Mutations in a nanobody modelled against an ArnR1-like protein

The target was an ArnR1-like winged helix-turn-helix domain-containing protein from Thermoprotei.

Target sequence: MNPREKLLAMLKAMVDRLVSPSDVIASTGLPRYEVLAAFHVFEALGIVKRVYSRGNYRLYQLTEEGVKLLKALEKKGDIKIDVEEVSIEAQEGEATISVEA

Starting nanobody, numbered sequentially along the chain: QVQLVESGGGLVQAGGSLRLSCAVSGRSLSDAGVGWFRQAPGKEREFVATIFWEIDVPLYADSVKGRFTISRDTAKNMVFLQMNSLKIEDTALYYCAVPLGYHNKRYNDPKDYDYWGQGTQVTVSS

Computed backbone of the complex, before any changes:
Amino acid sequence: MNPREKLLAMLKAMVDRLVSPSDVIASTGLPRYEVLAAFHVFEALGIVKRVYSRGNYRLYQLTEEGVKLLKALEKKGDIKIDVEEVSIEAQEGEATISVEA
Amino acid sequence: QVQLVESGGGLVQAGGSLRLSCAVSGRSLSDAGVGWFRQAPGKEREFVATIFWEIDVPLYADSVKGRFTISRDTAKNMVFLQMNSLKIEDTALYYCAVPLGYHNKRYNDPKDYDYWGQGTQVTVSS
């Protein structure tokens, strides 16, 4: 499996499910270290969110951004990632704040 | 041998509240979610809410978020659905359901649930 196919498989395993990294390992057959490392990246980028944590047991849910990434990966072609800076704009009598990562 | 019995349905005015109950007997729920689904006449069953039993994690359909609350009583083996701010479109037959077997199943898909109650009717009038 190439890296894109691995990423797609992991994201598909989370659709409409609450999953631990172990659940994703079991359903995808991917190496444990790859799945664990991917979850760190997913959480850091907001692709997943932690919905439960007790001791070593953690459950995650795919976010709206995670679903967008999944849909983009299902299409052929390159993926564009736009990273925007935080900007603060003020207009007459109003202030508009845009927050970007 | 699994049995699910819903109760608490009835007629209520729009904006009102009802509390549904689901009593589950015949198995442990520690590895499962208990889901509420609803079906209006002429429509397919749709997801309302699920609670993962062991970890007490509720999940909701977007259409009911903020209005409905799912909870459970582990001592009584019961699940509850508190329905507030009811709308006419909430009128439906409400079912509780439990999946059996492998826990890697979709929580919002009726096809992934194996046991179903007979349902309790909720009717919202204007």

All structures and outcomes described here were predicted by a model, and none was measured in an experiment.

1. The mutant I55→L + L59→Y + N104→V weakened the modelled interaction relative to the starting nanobody, which remained the incumbent. In the starting complex, I55 and L59 of the binder's CDR2 rested against target Y52 and L18, respectively, while N104 of CDR3 formed a hydrogen bond with target R17. The mutant could not be placed reliably, so its contacts were unknown. Reshaping the hydrophobic side chains or removing the polar amide could each have contributed.

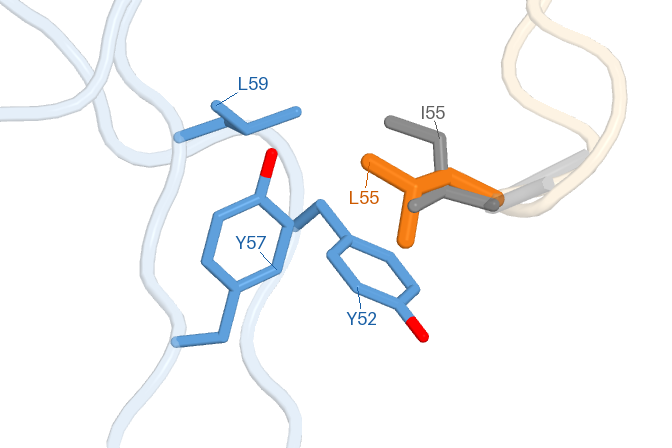
Binder I55→L near target Y52, Y57 and L59, with the mutant laid onto the earlier pose, the old side chain in gray, the new one in orange and target residues in blue. These views use one predicted model apiece and draw its polar contacts as dashes; the text counts only contacts that most of the models share.

2. With L59→I alone in CDR2, the modelled interaction became stronger, and this mutant became the incumbent. Both the old leucine and the new isoleucine lay against target L18. The mutation preserved size and hydrophobicity while moving the branch point closer to the backbone, which suggested that side-chain shape mattered here.

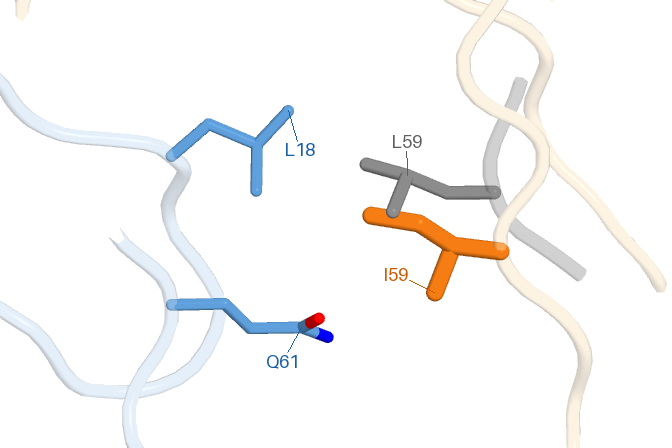
Binder L59→I beside target L18 and Q61.

3. Combining I55→V + Y102→W + H103→R strengthened the modelled interaction, and all three mutations were carried forward. In CDR2, V55 kept the contact with target Y52 and also met target L59, although binder I59 lost its contact with target L18. In CDR3, H103 had only grazed target D23, whereas R103 formed a salt bridge with this helix residue. Neither aromatic residue at binder position 102 made a persistent contact at this stage. Pairing a long, positive side chain with the aspartate was a plausible source of the gain, but the mutant did not separate the contributions.

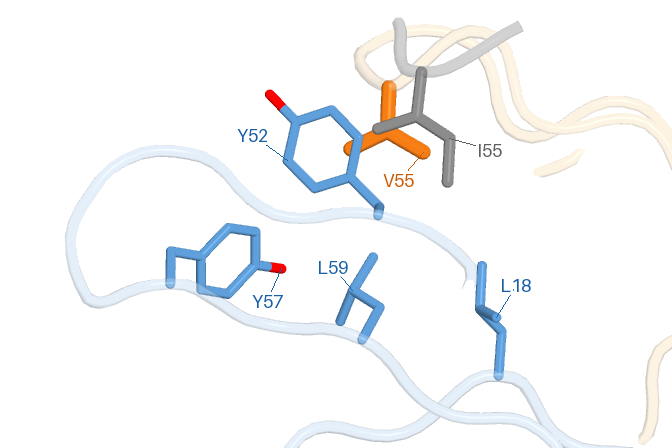
Binder I55→V among target L18, Y52, Y57 and L59.

4. The modelled interaction was weaker for V57→T + N104→E, and the incumbent was retained. V57 in CDR2 had sat against a hydrophobic patch formed by target L18, V51 and Y52; in the mutant's shifted pose, the more polar T57 met target K49 instead. Binder N104 had brushed target R17 and S27, whereas E104 formed a main-chain hydrogen bond with target L18 and pressed against the similarly charged target D23.

Elsewhere, binder A32 gained contact with target Y52, and binder F52 and V55 with target V51. Binder V55 lost target Y52 and L59, and binder R106 lost target D16. The new contacts apparently did not compensate for the disturbed hydrophobic patch, the charge repulsion, or both.

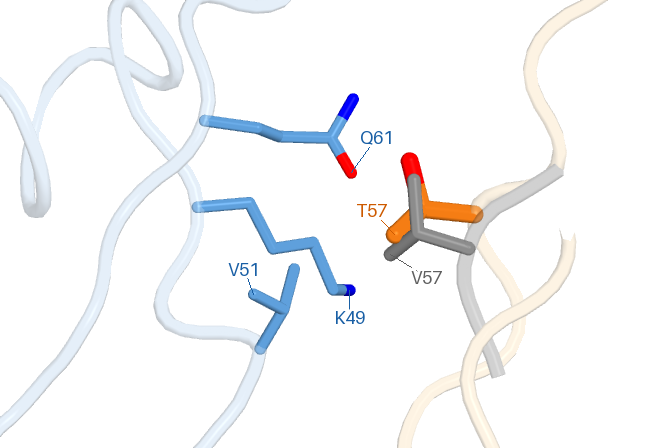
Binder V57→T near target K49, V51 and Q61, with the old binder laid onto the new pose.

5. Introducing V55→A + I59→R + N104→H made the modelled interaction much weaker, and none of these mutations was kept. In the incumbent, V55 lay against target Y52 and L59, I59 lightly touched target Q61, and N104 had marginal contact with target R17 and S27. No dependable pose emerged for the mutant. Alanine offered less hydrophobic surface, arginine added charge and histidine added bulk, but the loss could not be assigned to any one of them.

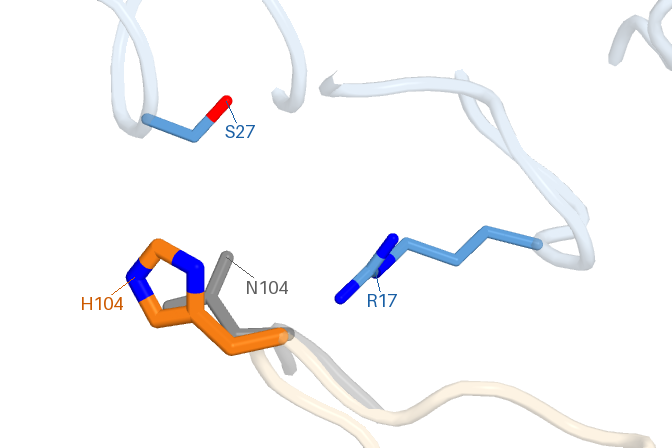
Binder N104→H near target R17 and S27, with the mutant laid onto the earlier pose.

6. The pair F52→Y + K111→A gave a stronger modelled interaction and replaced the incumbent. Binder Y52 in CDR2 leaned on target L18 as phenylalanine had, preserving the aromatic ring while adding a hydroxyl. Position 111 in CDR3 had no lasting target contact as either lysine or alanine. A hydrogen bond appeared between binder R103 and target Y57, so one or both mutations may have acted indirectly by adjusting the loops.

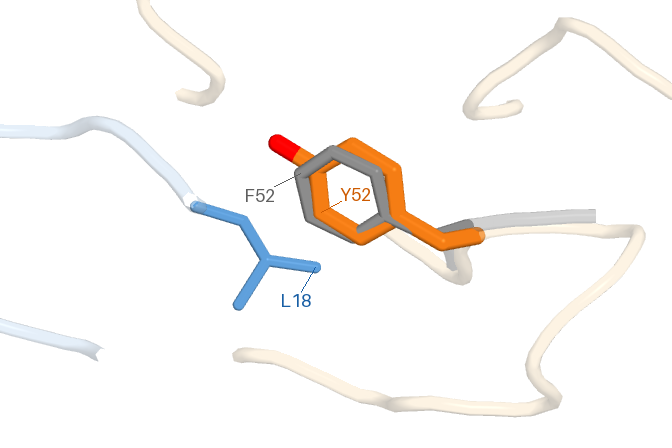
Binder F52→Y beside target L18.

7. After V34→I + N104→G, the modelled interaction grew stronger, and both mutations were retained. Neither residue at position 34 in CDR1 engaged the target consistently. In CDR3, the glancing contacts of N104 with target R17 and S27 gave way to a hydrogen bond from the G104 backbone to target R17. Glycine's small size and conformational freedom may have let the main chain approach more closely, although an internal effect of I34 could not be excluded.

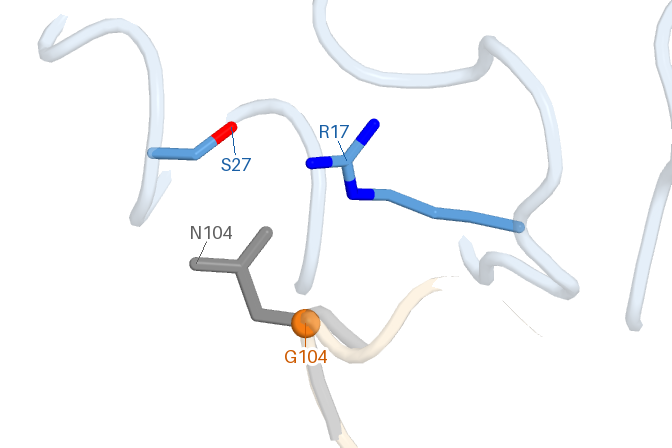
Binder N104→G near target R17 and S27.

8. The single mutation I59→V in CDR2 weakened the modelled interaction, so isoleucine stayed. In the incumbent, I59 had come to rest against target Q61, which V59 only just reached. Valine has the same branching as isoleucine but one carbon fewer, suggesting that this position needed length as well as shape.

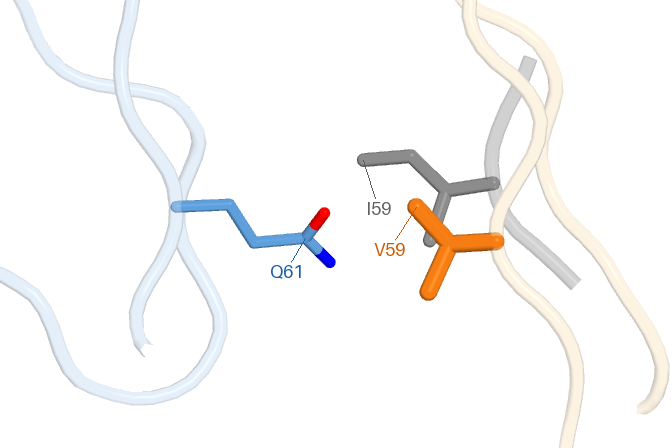
Binder I59→V beside target Q61.

9. Y52→I in the binder's CDR2 left the modelled interaction far weaker and was discarded. Isoleucine still contacted target L18, as tyrosine had, so the contact partner alone did not explain the result. A broad aromatic ring, present in both phenylalanine and tyrosine, may have covered the leucine or supported the neighbouring loops better than a branched aliphatic side chain.

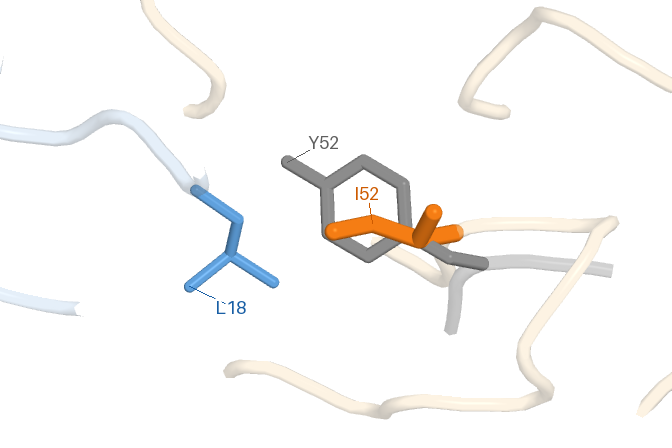
Binder Y52→I beside target L18.

10. For R103→H in CDR3, the modelled interaction became much weaker, and the incumbent stood. R103 had formed a salt bridge with target D23 and had both lain against and hydrogen-bonded to target Y57. Histidine, shorter and usually neutral, made only a hydrogen bond to target D23. This reversion isolated one mutation from mutant 3 and supported the inference that arginine's charge and reach suited this site.

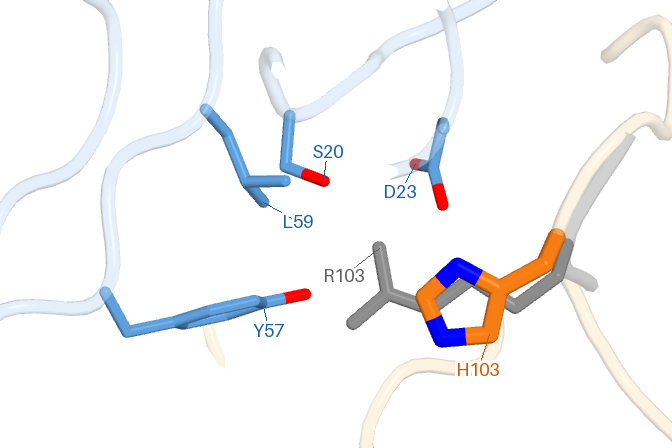
Binder R103→H among target S20, D23, Y57 and L59.

11. The CDR3 mutant G104→N + R106→L sharply weakened the modelled interaction and was not carried forward. In the incumbent, the G104 backbone bonded to target R17, while R106 lay along target D16 and R17 despite sharing the latter's positive charge. The mutant's position on the target was uncertain. Any relief of repulsion was apparently outweighed, perhaps by the loss of glycine's flexibility or of an arginine beside the acidic target D16.

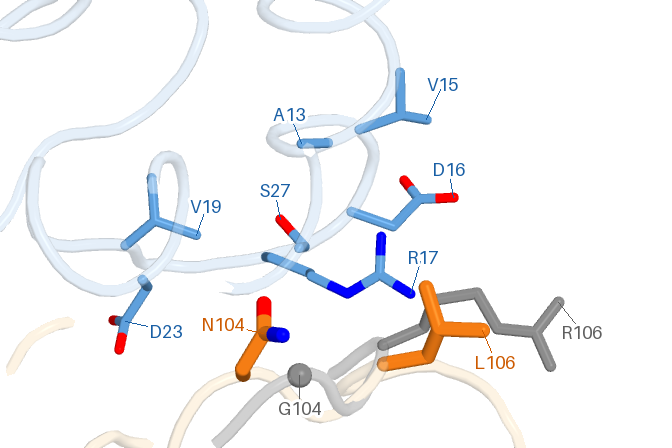
Binder G104→N + R106→L with nearby target residues including V15, D16, R17, D23 and S27.

12. With Y107→R in CDR3, the modelled interaction was far weaker, and tyrosine was kept. Y107 had rested on target loop residues D16 and R17 and shared a main-chain hydrogen bond with D16. The model found no reliable placement for the mutant. Arginine could in principle make the same backbone bond, so the likelier causes were loss of the ring or added positive charge near target R17.

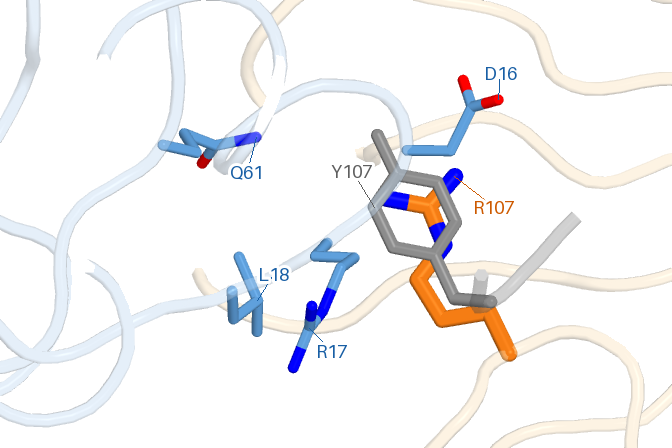
Binder Y107→R near target D16, R17, L18 and Q61.

13. Together, R103→A + N108→R in CDR3 greatly weakened the modelled interaction, leaving the incumbent in place. R103 had engaged target D23 and Y57, and N108 had nestled against target D16 and hydrogen-bonded to it. The mutant's pose was too uncertain to assign contacts. Given mutant 10, removing R103 might have sufficed to cause the loss, so the effect of arginine at position 108 remained unresolved.

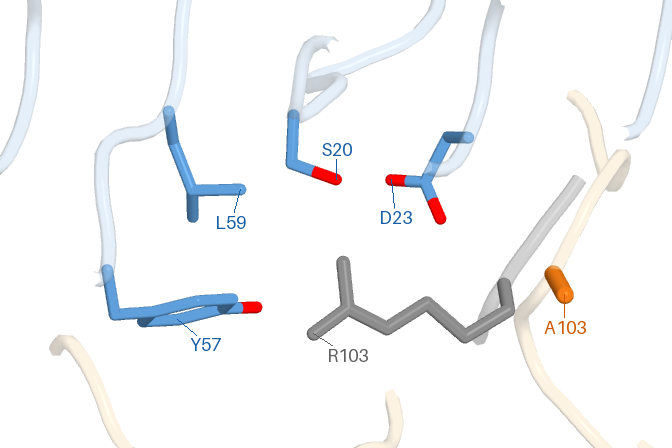
Binder R103→A among target S20, D23, Y57 and L59.

14. The double reversion V55→I + I59→L in CDR2 produced a much weaker modelled interaction and was dropped. Binder I55 retained the contact with target Y52 but lacked the one V55 had made with target L59. Binder position 59 switched from target Q61 to target L18, and binder W102 lost a contact it had by then acquired with that leucine. These linked changes suggested a closely fitted hydrophobic cluster, sensitive even to conservative substitutions.

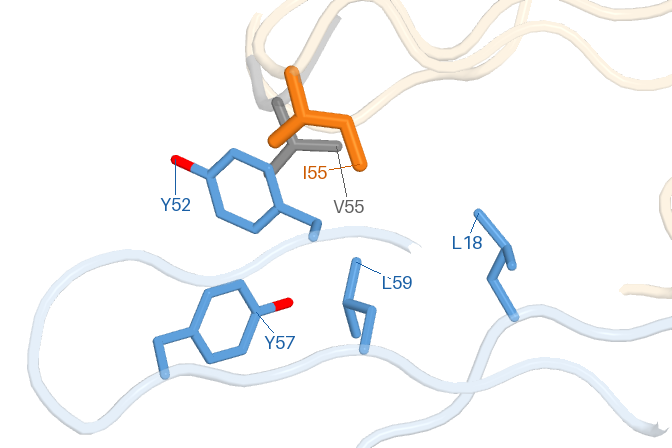
Binder V55→I among target L18, Y52, Y57 and L59.

15. P99→I near the start of CDR3 strengthened the modelled interaction, and the mutant became the incumbent. Neither residue touched the target consistently, so direct contacts did not account for the gain. Replacing proline frees the backbone from its ring constraint, which may have helped the loop position its contacting residues.

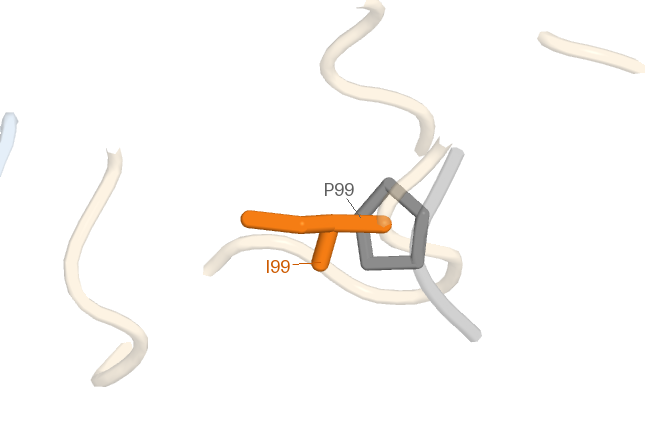
Binder P99→I, with no target residue close enough to be drawn.

16. With G101→D + D109→S in CDR3, the modelled interaction was essentially unchanged, and the incumbent was kept. Neither position had a persistent target contact before or after mutation. Binder V57 nevertheless lost contact with target L18, and binder R103 lost its salt bridge to target D23 and its hydrogen bond to target Y57. The contacts did not explain why these losses carried no evident cost.

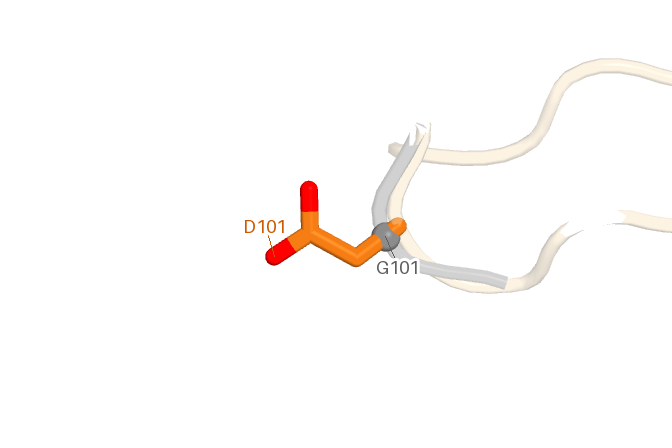
Binder G101→D, with no target residue close enough to be drawn.

The best design overall was mutant 15, which carried V34→I + F52→Y + I55→V + L59→I + P99→I + Y102→W + H103→R + N104→G + K111→A. Its modelled interaction was far stronger than that of the starting nanobody, and its interface was predicted with confidence.

Final sequence: QVQLVESGGGLVQAGGSLRLSCAVSGRSLSDAGIGWFRQAPGKEREFVATIYWEVDVPIYADSVKGRFTISRDTAKNMVFLQMNSLKIEDTALYYCAVILGWRGKRYNDPADYDYWGQGTQVTVSS

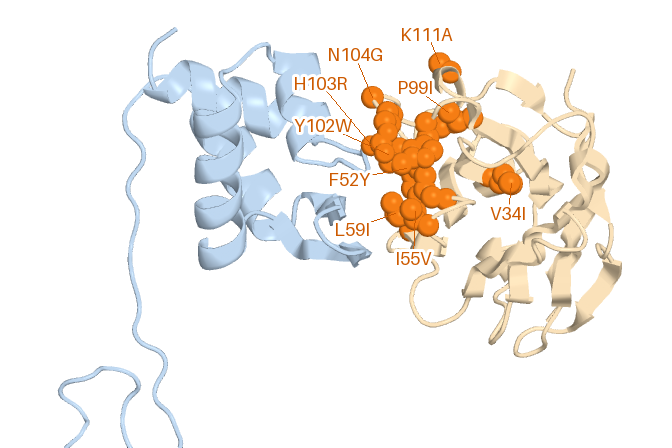
The whole final complex, with the target in pale blue, the binder in pale orange and side chains that differ from the start as orange spheres.

The predictions favored a closely fitted hydrophobic surface against target L18 and the nearby strands. In CDR2, this meant an aromatic residue at position 52 against target L18, valine at 55 against target Y52 and L59, valine at 57 against target L18, V51 and Y52, and isoleucine at 59 reaching target Q61. Binder W102 joined this surface at target L18 and L59, although its contribution was never isolated.

Elsewhere in CDR3, the favored contacts were more polar: arginine at 103 for target D23 and Y57, glycine at 104 with its backbone bonded to target R17, and the original R106, Y107 and N108 along the target's D16 and R17 loop. Isoleucine was preferred to proline at binder position 99 despite making no regular contact.

Single mutations argued against replacing the binder's ring at 52 with isoleucine, using leucine or valine at 59, or placing histidine at 103 or arginine at 107. Less certainly, because they came in combinations, the predictions also disfavored a polar residue at 57, alternatives to valine at 55, leucine at 106 and larger residues at 104, including an acidic one near target D23.